Target, a tetratricopeptide repeat protein from Micrococcales: MAGLAQVRLLSRLQGRTLEEVRSTAAAEPSNLDAQLAVADLDVSGGHVEDAFDRLLSIFPRLDAEGKAATRARLLELFEIVGTTDPRVNKARARLTGLLY
Starting binder, an antibody Fv with a heavy and a light chain: VH: QVQLVQSGAEVKKPGSSVKVSCKASGGTSDVNFISWVRQAPGQGLEWMGWINLNEGKANYAQKFQGRVIITADESSNTAYMELNSLKSEDTAVYYCAKFLLEPIEDGLVYLLTGLDIWGQGTMVTVSS VL: DIVLTQTPLSLPVSLGDQASISCRSSQSLLRSDGNTFLHWYLQKPGQSPKLLIYKVSNRYSGVPDRFSGSGSGTDFTLKISRVEAEDLGVYFCSQLGRGIGTTFGAGTKLELK

This is the structural model for those sequences.
């Protein structure tokens, strides 16, 4: 499960430069695909809390489709980081509160 | 199963403050939200606020905004409710309670549903 | 703000009777995701409230099947098919709203005639 999630993360970044991903996200704060891509980079680089904070911060302002996509990505990133990790536990609790 | 154990009964004078503790024990929790509910003698249930023990963030019912401080100590799984500027009308049993978690099919996300585990209650009497 | 109105406020019964308690909401409780966070509690004298029914119709663990919940939108009902002595007490409906805020009905006292 964590292995498959890791492969999917690497596949999503394929064909894009780190510079391109970060630049797009900075220029387009409302571009969800770009924000999700930066979160992928942050997790792959060990900046786990930054990734979770990024996605959870934008979550309340997303439409229904954006919320579904962001929730799905967060769950995948939780699996990559580990379901017993304290940082995952905190992010999960924050996400739970945002679903209401 | 989780248990919630509250601090003992208190008698207070008007204008003073009370701080009630609620210690959670007996379980592992990924998500831990504690709600505070009070009940005046012979009356119904009144929600005061909640806290996310994992994050330490509290939210308050509008009626109590400015008088209630809800805090948490994650290391001891303990929530606290402090009510300031006590009046005789604040005489009540104060309960803490946790939410029943319902896992949803898309993985690790839980929904909060009803308040399934309640503390034993703490009687706070405010009299001159 | 959502107001929950319970009727009746007092329900005198004989043991073995069927009992029915209504909870009406000032606004629809149906969420866009299809959930309805309407719950029922029983408080026996001198005890903490106990969860009976969550999300309209789901019995909490250990709750006898003589208890059932139903309803949708704004109108909800708790039924007890055959009242037993241990069922006496005050029943509360509640709803869980935005920001995890909770609203309670005023309660219905189930008591012997």
């Amino acid at each position: 499960m964590a292995g498959l999630a890791q492969v999917r993360l690497l596949s999503r970044l394929q064909g894009r430069t780190l510079e391109e991903v970060r630049s797009t996200a900075a220029a387009e704060p409302s571009n969800l695909d770009a924000q999700l891509a930066v979160a992928d980079l942050d997790v792959s680089g060990g900046h786990v809390e930054d990734a979770f904070d990024r996605l959870l911060s934008i979550f309340p302002r997303l439409d229904a489709e954006g919320k579904a996509a962001t929730r799905a990505r967060l769950l995948e990133l939780f699996e990559i980081v580990g379901t017993t990790d304290p940082r995952v536990n905190k992010a999960r609790a924050r996400l739970t509160g945002l679903l209401y | 199963q989780v248990q919630l154990v509250q601090s003992g009964a208190e008698v207070k004078k008007p204008g003073s403050s009370v701080k009630v503790s609620c210690k959670a024990s007996g379980g592992t929790s990924d998500v831990n939200f504690i709600s505070w509910v009070r009940q005046a003698p012979g009356q119904g249930l009144e929600w005061m606020g909640w806290i996310n023990l994992n994050e330490g963030k509290a939210n308050y019912a509008q009626k109590f905004q400015g008088r209630v401080i809800i805090t948490a100590d994650e290391s001891s799984n303990t929530a606290y409710m402090e009510l300031n500027s006590l009046k005789s009308e604040d005489t009540a049993v104060y309960y803490c309670a946790k939410f029943l978690l319902e896992p949803i099919e898309d993985g690790l996300v839980y929904l909060l549903t009803g308040l399934d585990i309640w503390g034993q209650g703490t009687m706070v009497t405010v009299s001159s | 703000d959502i107001v929950l109105t319970q009727t009746p406020l007092s329900l005198p019964v004989s043991l073995g009777d069927q009992a029915s308690i209504s909870c009406r909401s000032s606004q629809s409780l149906l969420r866009s995701d299809g959930n309805t966070f309407l719950h029922w509690y029983l408080q026996k004298p001198g005890q903490s409230p106990k969860l009976l029914i969550y999300k309209v119709s789901n019995r909490y663990s250990g709750v006898p099947d003589r208890f059932s919940g139903s309803g949708s939108g704004t109108d909800f009902t708790l039924k007890i098919s055959r009242v037993e002595a241990e069922d006496l007490g005050v029943y509360f409906c509640s709803q869980l709203g935005r920001g995890i805020g909770t609203t309670f009905g005023a309660g219905t006292k189930l008591e012997l005639k």

Residues are numbered sequentially along each chain, so these are not standard antibody numbers. The site lies near the target's C-terminal end, mostly on helices. Its core is a run from Asn89 to Tyr100, with Arg71, Leu75, Phe78 and Glu79 alongside. It mixes greasy patches (Leu75, Ala93, Leu95), positive charges (Arg71, Lys90, Arg92, Arg94) and an exposed aromatic ring, Tyr100.

In the starting design, heavy Phe33 covers target Ala93, Thr96 and Gly97, while heavy Asn54 and Glu55 meet target Ala93 and Arg94. The long heavy CDR3 brings Leu108, Val109, Tyr110 and Leu112 to the helices. Light Phe37, Leu96 and Ile100 gather around target Tyr100. All structures and outcomes here are computer predictions; no binding has been measured in the lab.

The first step pairs heavy L108W with light I100Q. The result is a poorer predicted binder, so the current lead stays. Heavy Leu108, in CDR3, rests against target Leu75 and Glu79, and its backbone hydrogen-bonds to target Arg92. Light Ile100, in CDR3, sits against target Tyr100. The model finds no dependable placement for either replacement. Tryptophan may be too bulky for leucine's place, and glutamine swaps a greasy contact for a polar one, but the two effects can't be separated.

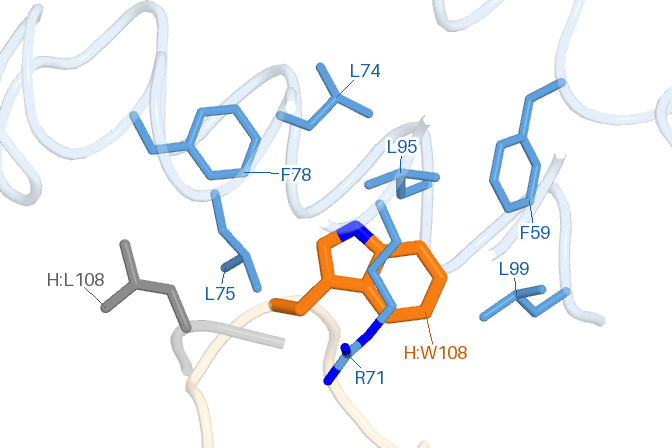
Heavy L108W near target Leu75, Phe78 and Leu95, with the old side chain in gray, the new one in orange and the target's residues in blue. These views use one predicted model apiece and draw its polar contacts as dashes; some don't hold up in repeat predictions, and the text doesn't count them.

Next comes heavy I104L, alone. Predicted affinity falls, and the current lead is kept. Heavy Ile104, early in CDR3, only grazes target Arg71, and the leucine has no reliably modelled position. The two side chains are equally greasy and differ only in shape, so the contacts don't really explain the drop.

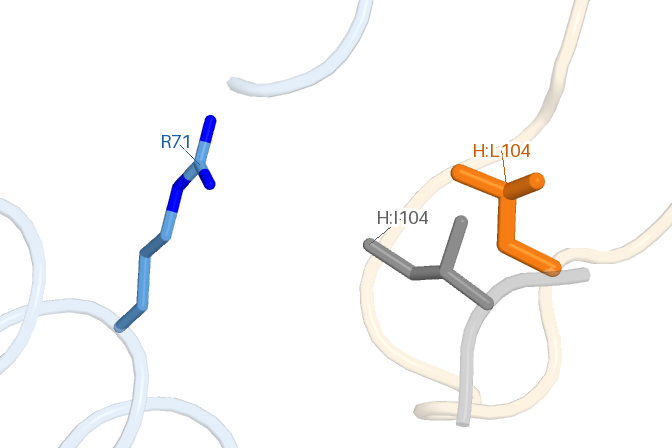
Heavy I104L beside target Arg71.

The third step joins heavy F33L + light F37L, trimming an aromatic ring on each chain. This too is a poorer predicted binder, and the lead is unchanged. Heavy Phe33, in CDR1, spreads over target Ala93, Thr96 and Gly97; light Phe37, also in CDR1, lies against target Tyr100. Neither leucine is placed with confidence. Leucine is still greasy but lacks the flat ring, which may cost contact on one or both sides.

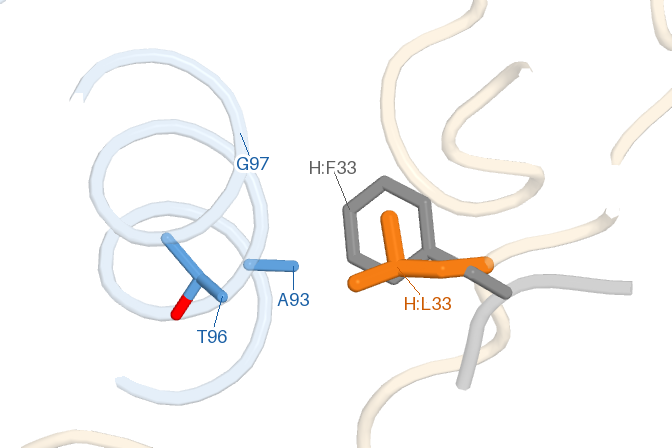
Heavy F33L over target Ala93, Thr96 and Gly97.

Heavy L112W is tried by itself. Predicted affinity falls steeply, so the edit is dropped. Heavy Leu112, late in CDR3, touches target Thr96 and Tyr100 and also hydrogen-bonds to Tyr100 through its backbone. The prediction gives the tryptophan no trustworthy pose. The likeliest reason is size: the larger ring system may not fit where leucine does.

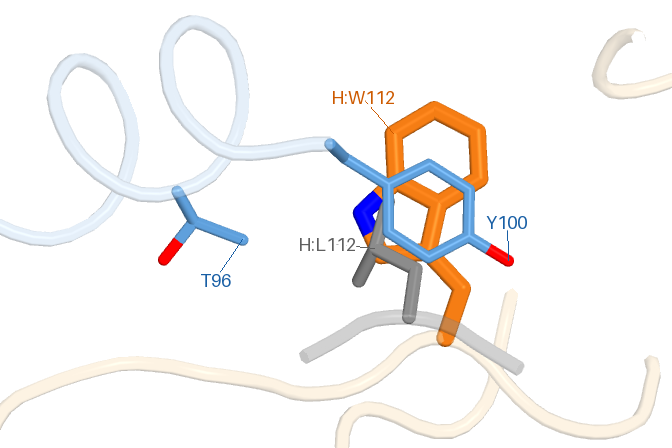
Heavy L112W near target Thr96 and Tyr100.

The same position then receives a charge, in heavy L112E + light R98M. The pair is a poorer predicted binder, and the current lead stands. Glutamate would put a negative charge where leucine makes greasy contact with target Thr96 and Tyr100, a plausible cost. Light Arg98, in CDR3, makes only slight contact with target Tyr100, but its change to methionine may contribute. Both new side chains are left without a clear position.

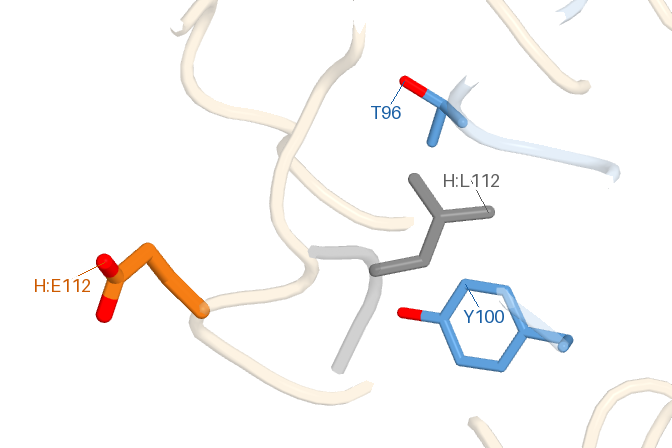
Heavy L112E, laid onto the earlier design's pose, near target Thr96 and Tyr100.

Two neighbors in heavy CDR3 change together next: Y110G + L111D. Predicted affinity falls, and neither edit is carried forward. Heavy Tyr110 lies against target Arg92, while heavy Leu111 lightly brushes target Leu99 and Tyr100. Glycine has no side chain with which to replace the tyrosine's contact, and aspartate brings charge to a greasy edge. Either could hurt, and the new loop is not confidently modelled.

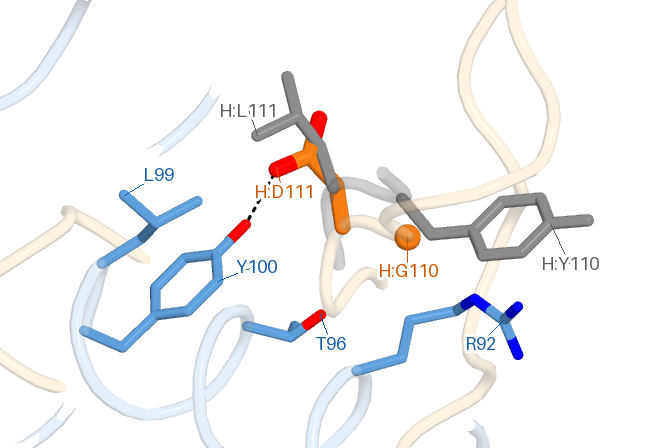
Heavy Y110G and L111D near target Arg92, Thr96, Leu99 and Tyr100.

Heavy F33T + light R31W returns to heavy position 33. The outcome is again a poorer predicted binder, leaving the lead as it was. Threonine is much smaller than phenylalanine and more polar, so it probably covers less of target Ala93, Thr96 and Gly97. Light Arg31, in CDR1, sits at the fringe of target Leu99 and Tyr100, and its swap to tryptophan could matter too. The model is unsure where both new residues go.

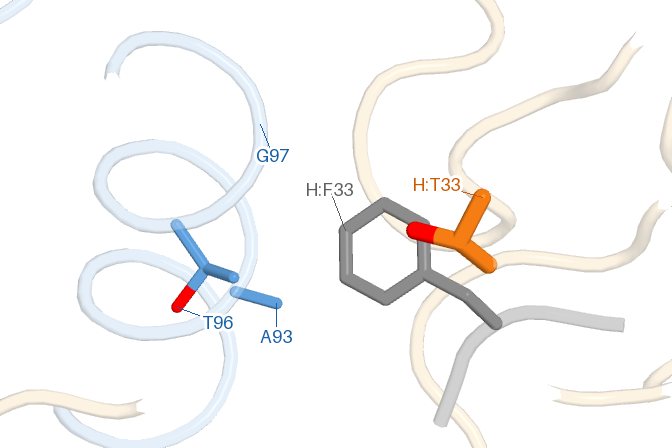
Heavy F33T near target Ala93, Thr96 and Gly97.

Heavy L111P is a single edit. It is a far poorer predicted binder, and the current lead remains. Since heavy Leu111 makes only marginal contact with target Leu99 and Tyr100, lost side-chain contact seems a weak explanation. Proline stiffens the backbone, which may disturb the CDR3 loop and its neighbors, though with no confident pose this stays a guess.

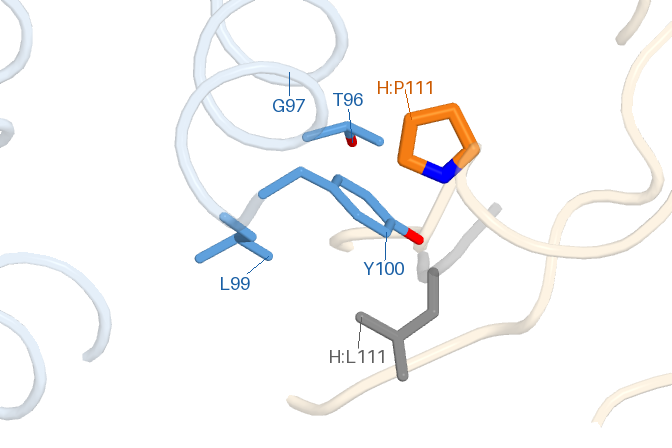
Heavy L111P, laid onto the earlier design's pose, near target Thr96, Gly97, Leu99 and Tyr100.

Charge now comes to heavy position 108, with L108E + light G97D. Predicted affinity drops, and the lead holds. Heavy Leu108 rests on target Leu75 and Glu79; a glutamate there gives up greasy contact and sets a negative charge near another. Light Gly97, at the edge of target Tyr100, gains a charge as well, so the blame may be shared. Neither acid has a settled place in the model.

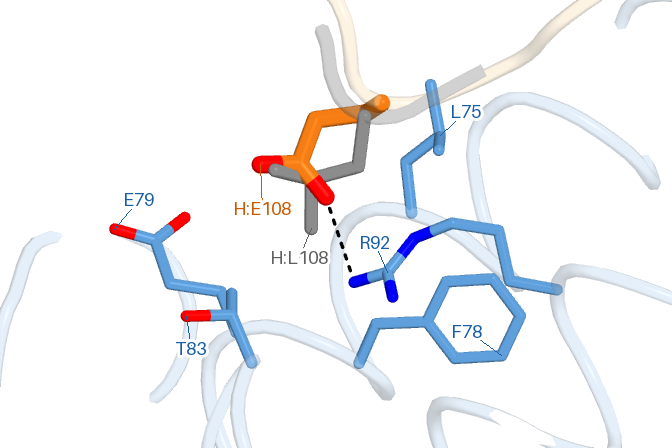
Heavy L108E near target Leu75, Phe78, Glu79 and Arg92.

Heavy L111F + light L96M keeps both positions greasy. Even so, the design is a poorer predicted binder and is set aside. Light Leu96, in CDR3, rests on target Tyr100, and heavy Leu111 skirts the same residue and Leu99. Neither replacement is confidently positioned, and the contacts don't show why such mild changes cost anything.

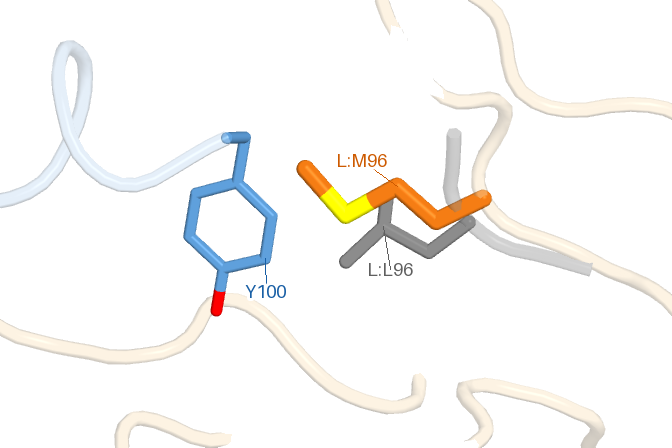
Light L96M, laid onto the earlier design's pose, beside target Tyr100.

Heavy L108W appears again, this time with heavy D30E. Predicted affinity falls once more, with no change of lead. Heavy Asp30, in CDR1, just reaches target Asn89, and glutamate keeps its charge. Tryptophan's bulk at 108 is again a reasonable suspect, but it has been tried only alongside other edits. The model can't pin down either residue.

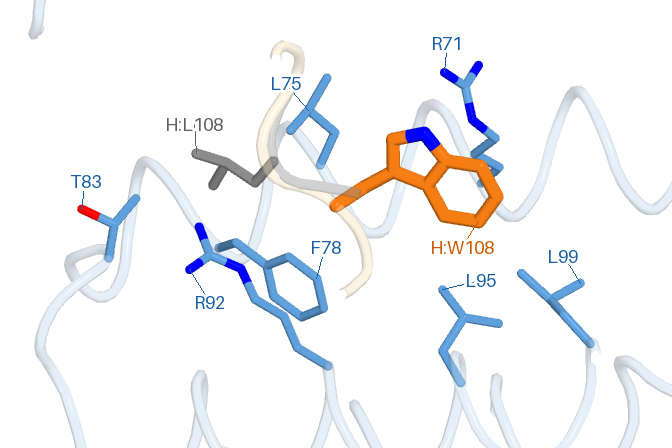
Heavy L108W near target Arg71, Leu75, Phe78 and Arg92.

Heavy E55Y + G107I follows. It makes a poorer predicted binder, so the current lead goes on unchanged. Heavy Glu55, in CDR2, lies against target Arg94, and tyrosine removes a negative charge that suits that arginine. Heavy Gly107, in CDR3, has no lasting contact with the target, yet isoleucine's bulk could still affect the loop. Both new poses are uncertain.

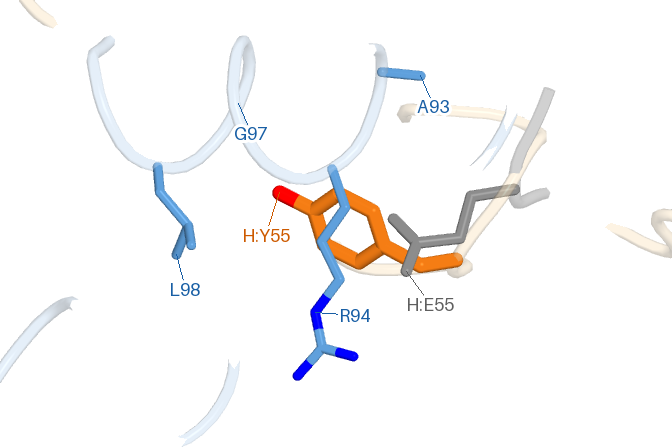
Heavy E55Y near target Ala93, Arg94, Gly97 and Leu98.

Heavy N54F changes one residue in CDR2. It is a far better predicted binder and becomes the current lead. Heavy Asn54 touches only target Ala93; Phe54 covers Ala93 and reaches Lys90 too. The larger, greasier ring probably suits this surface better than a small polar side chain. Elsewhere, heavy Val109 gains target Leu95 and light Arg31 hydrogen-bonds to the backbone of target Leu99, while heavy Phe33 gives up Thr96.

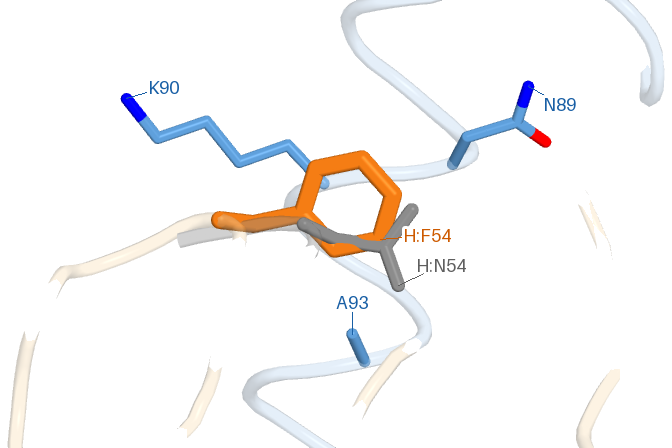
Heavy N54F near target Asn89, Lys90 and Ala93.

On that new lead, heavy N32P + light G99R are made together. Predicted affinity rises again, and both edits are carried forward. The contacts explain little of it. Heavy Pro32, in CDR1, touches target Ala93 less than asparagine did, and light residue 99, in CDR3, keeps the same backbone-to-backbone hydrogen bond with target Tyr100. Heavy Phe54 does gain target Asn89, but which edit helps is unknown.

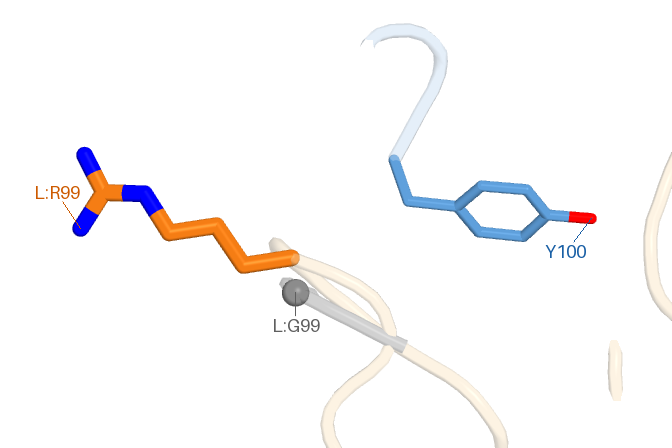
Light G99R beside target Tyr100.

Last comes heavy L108A + V109R. This is a far poorer predicted binder, and the lead stays put. Alanine is too short to replace much of leucine's contact with target Leu75 and Glu79. Arginine puts a positive charge where valine meets target Leu75 and Leu95, a poor match for greasy neighbors. Either or both may be responsible, and neither is confidently placed.

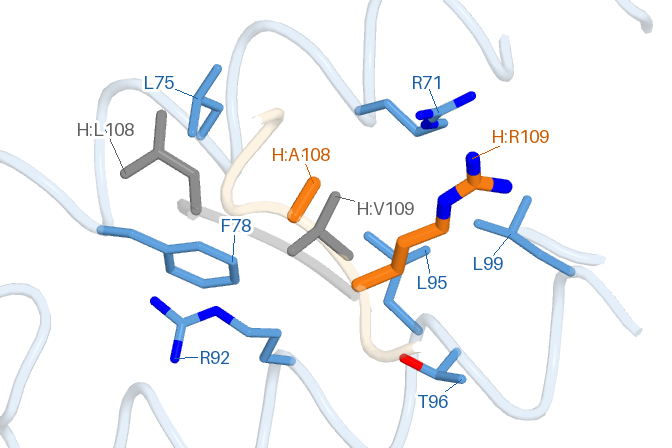
Heavy L108A and V109R near target Leu75, Arg92, Leu95 and Thr96.

The overall best is therefore the starting design with heavy N32P and N54F and light G99R, predicted to bind far better than the start.

Final binder, heavy and light chains: VH: QVQLVQSGAEVKKPGSSVKVSCKASGGTSDVPFISWVRQAPGQGLEWMGWINLFEGKANYAQKFQGRVIITADESSNTAYMELNSLKSEDTAVYYCAKFLLEPIEDGLVYLLTGLDIWGQGTMVTVSS VL: DIVLTQTPLSLPVSLGDQASISCRSSQSLLRSDGNTFLHWYLQKPGQSPKLLIYKVSNRYSGVPDRFSGSGSGTDFTLKISRVEAEDLGVYFCSQLGRRIGTTFGAGTKLELK

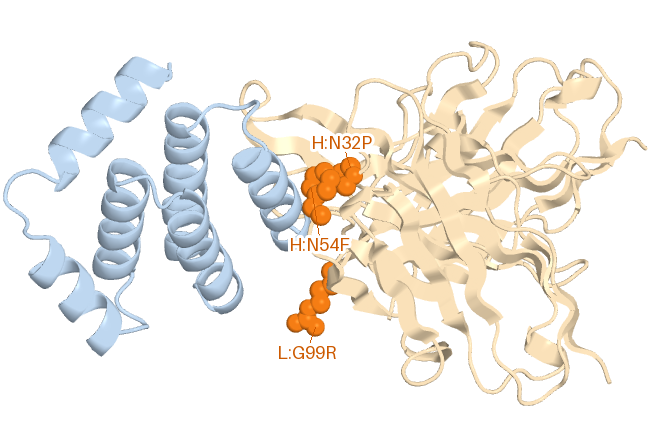
The whole final complex, with the target in pale blue, the binder in pale orange and the side chains that differ from the start as orange spheres.

What does this target seem to want? The predictions favor a greasy heavy CDR3 against the helices: Leu108 on target Leu75 and Glu79, Val109 on Leu75 and Leu95, and Leu112 on Thr96 and Tyr100. At 108, tryptophan, glutamate and alanine all come out poorer, though always with a partner edit. At 112, tryptophan fails alone, and glutamate does so in a pair. Heavy 111 is best left as leucine, with proline the clearest change to avoid.

Around target Ala93, aromatic rings look useful. Heavy Phe54 has the strongest support, as a single edit with a large predicted gain, and heavy Phe33 does better than leucine or threonine, each tested in a pair. Target Tyr100 is met by light Phe37, Leu96 and Ile100, and every paired edit that altered one of them lost ground.

The positive residues call for acids at the rim. In the final model, heavy Glu55, Glu74 and Glu105 form salt bridges with target Arg94, Lys90 and Arg71. Only Glu55 was varied, and only in a pair, so that advice is tentative. In short, the predictions favor keeping the center greasy, placing negative charge beside the target's arginines and lysine, and avoiding charge or unneeded bulk in the middle of heavy CDR3.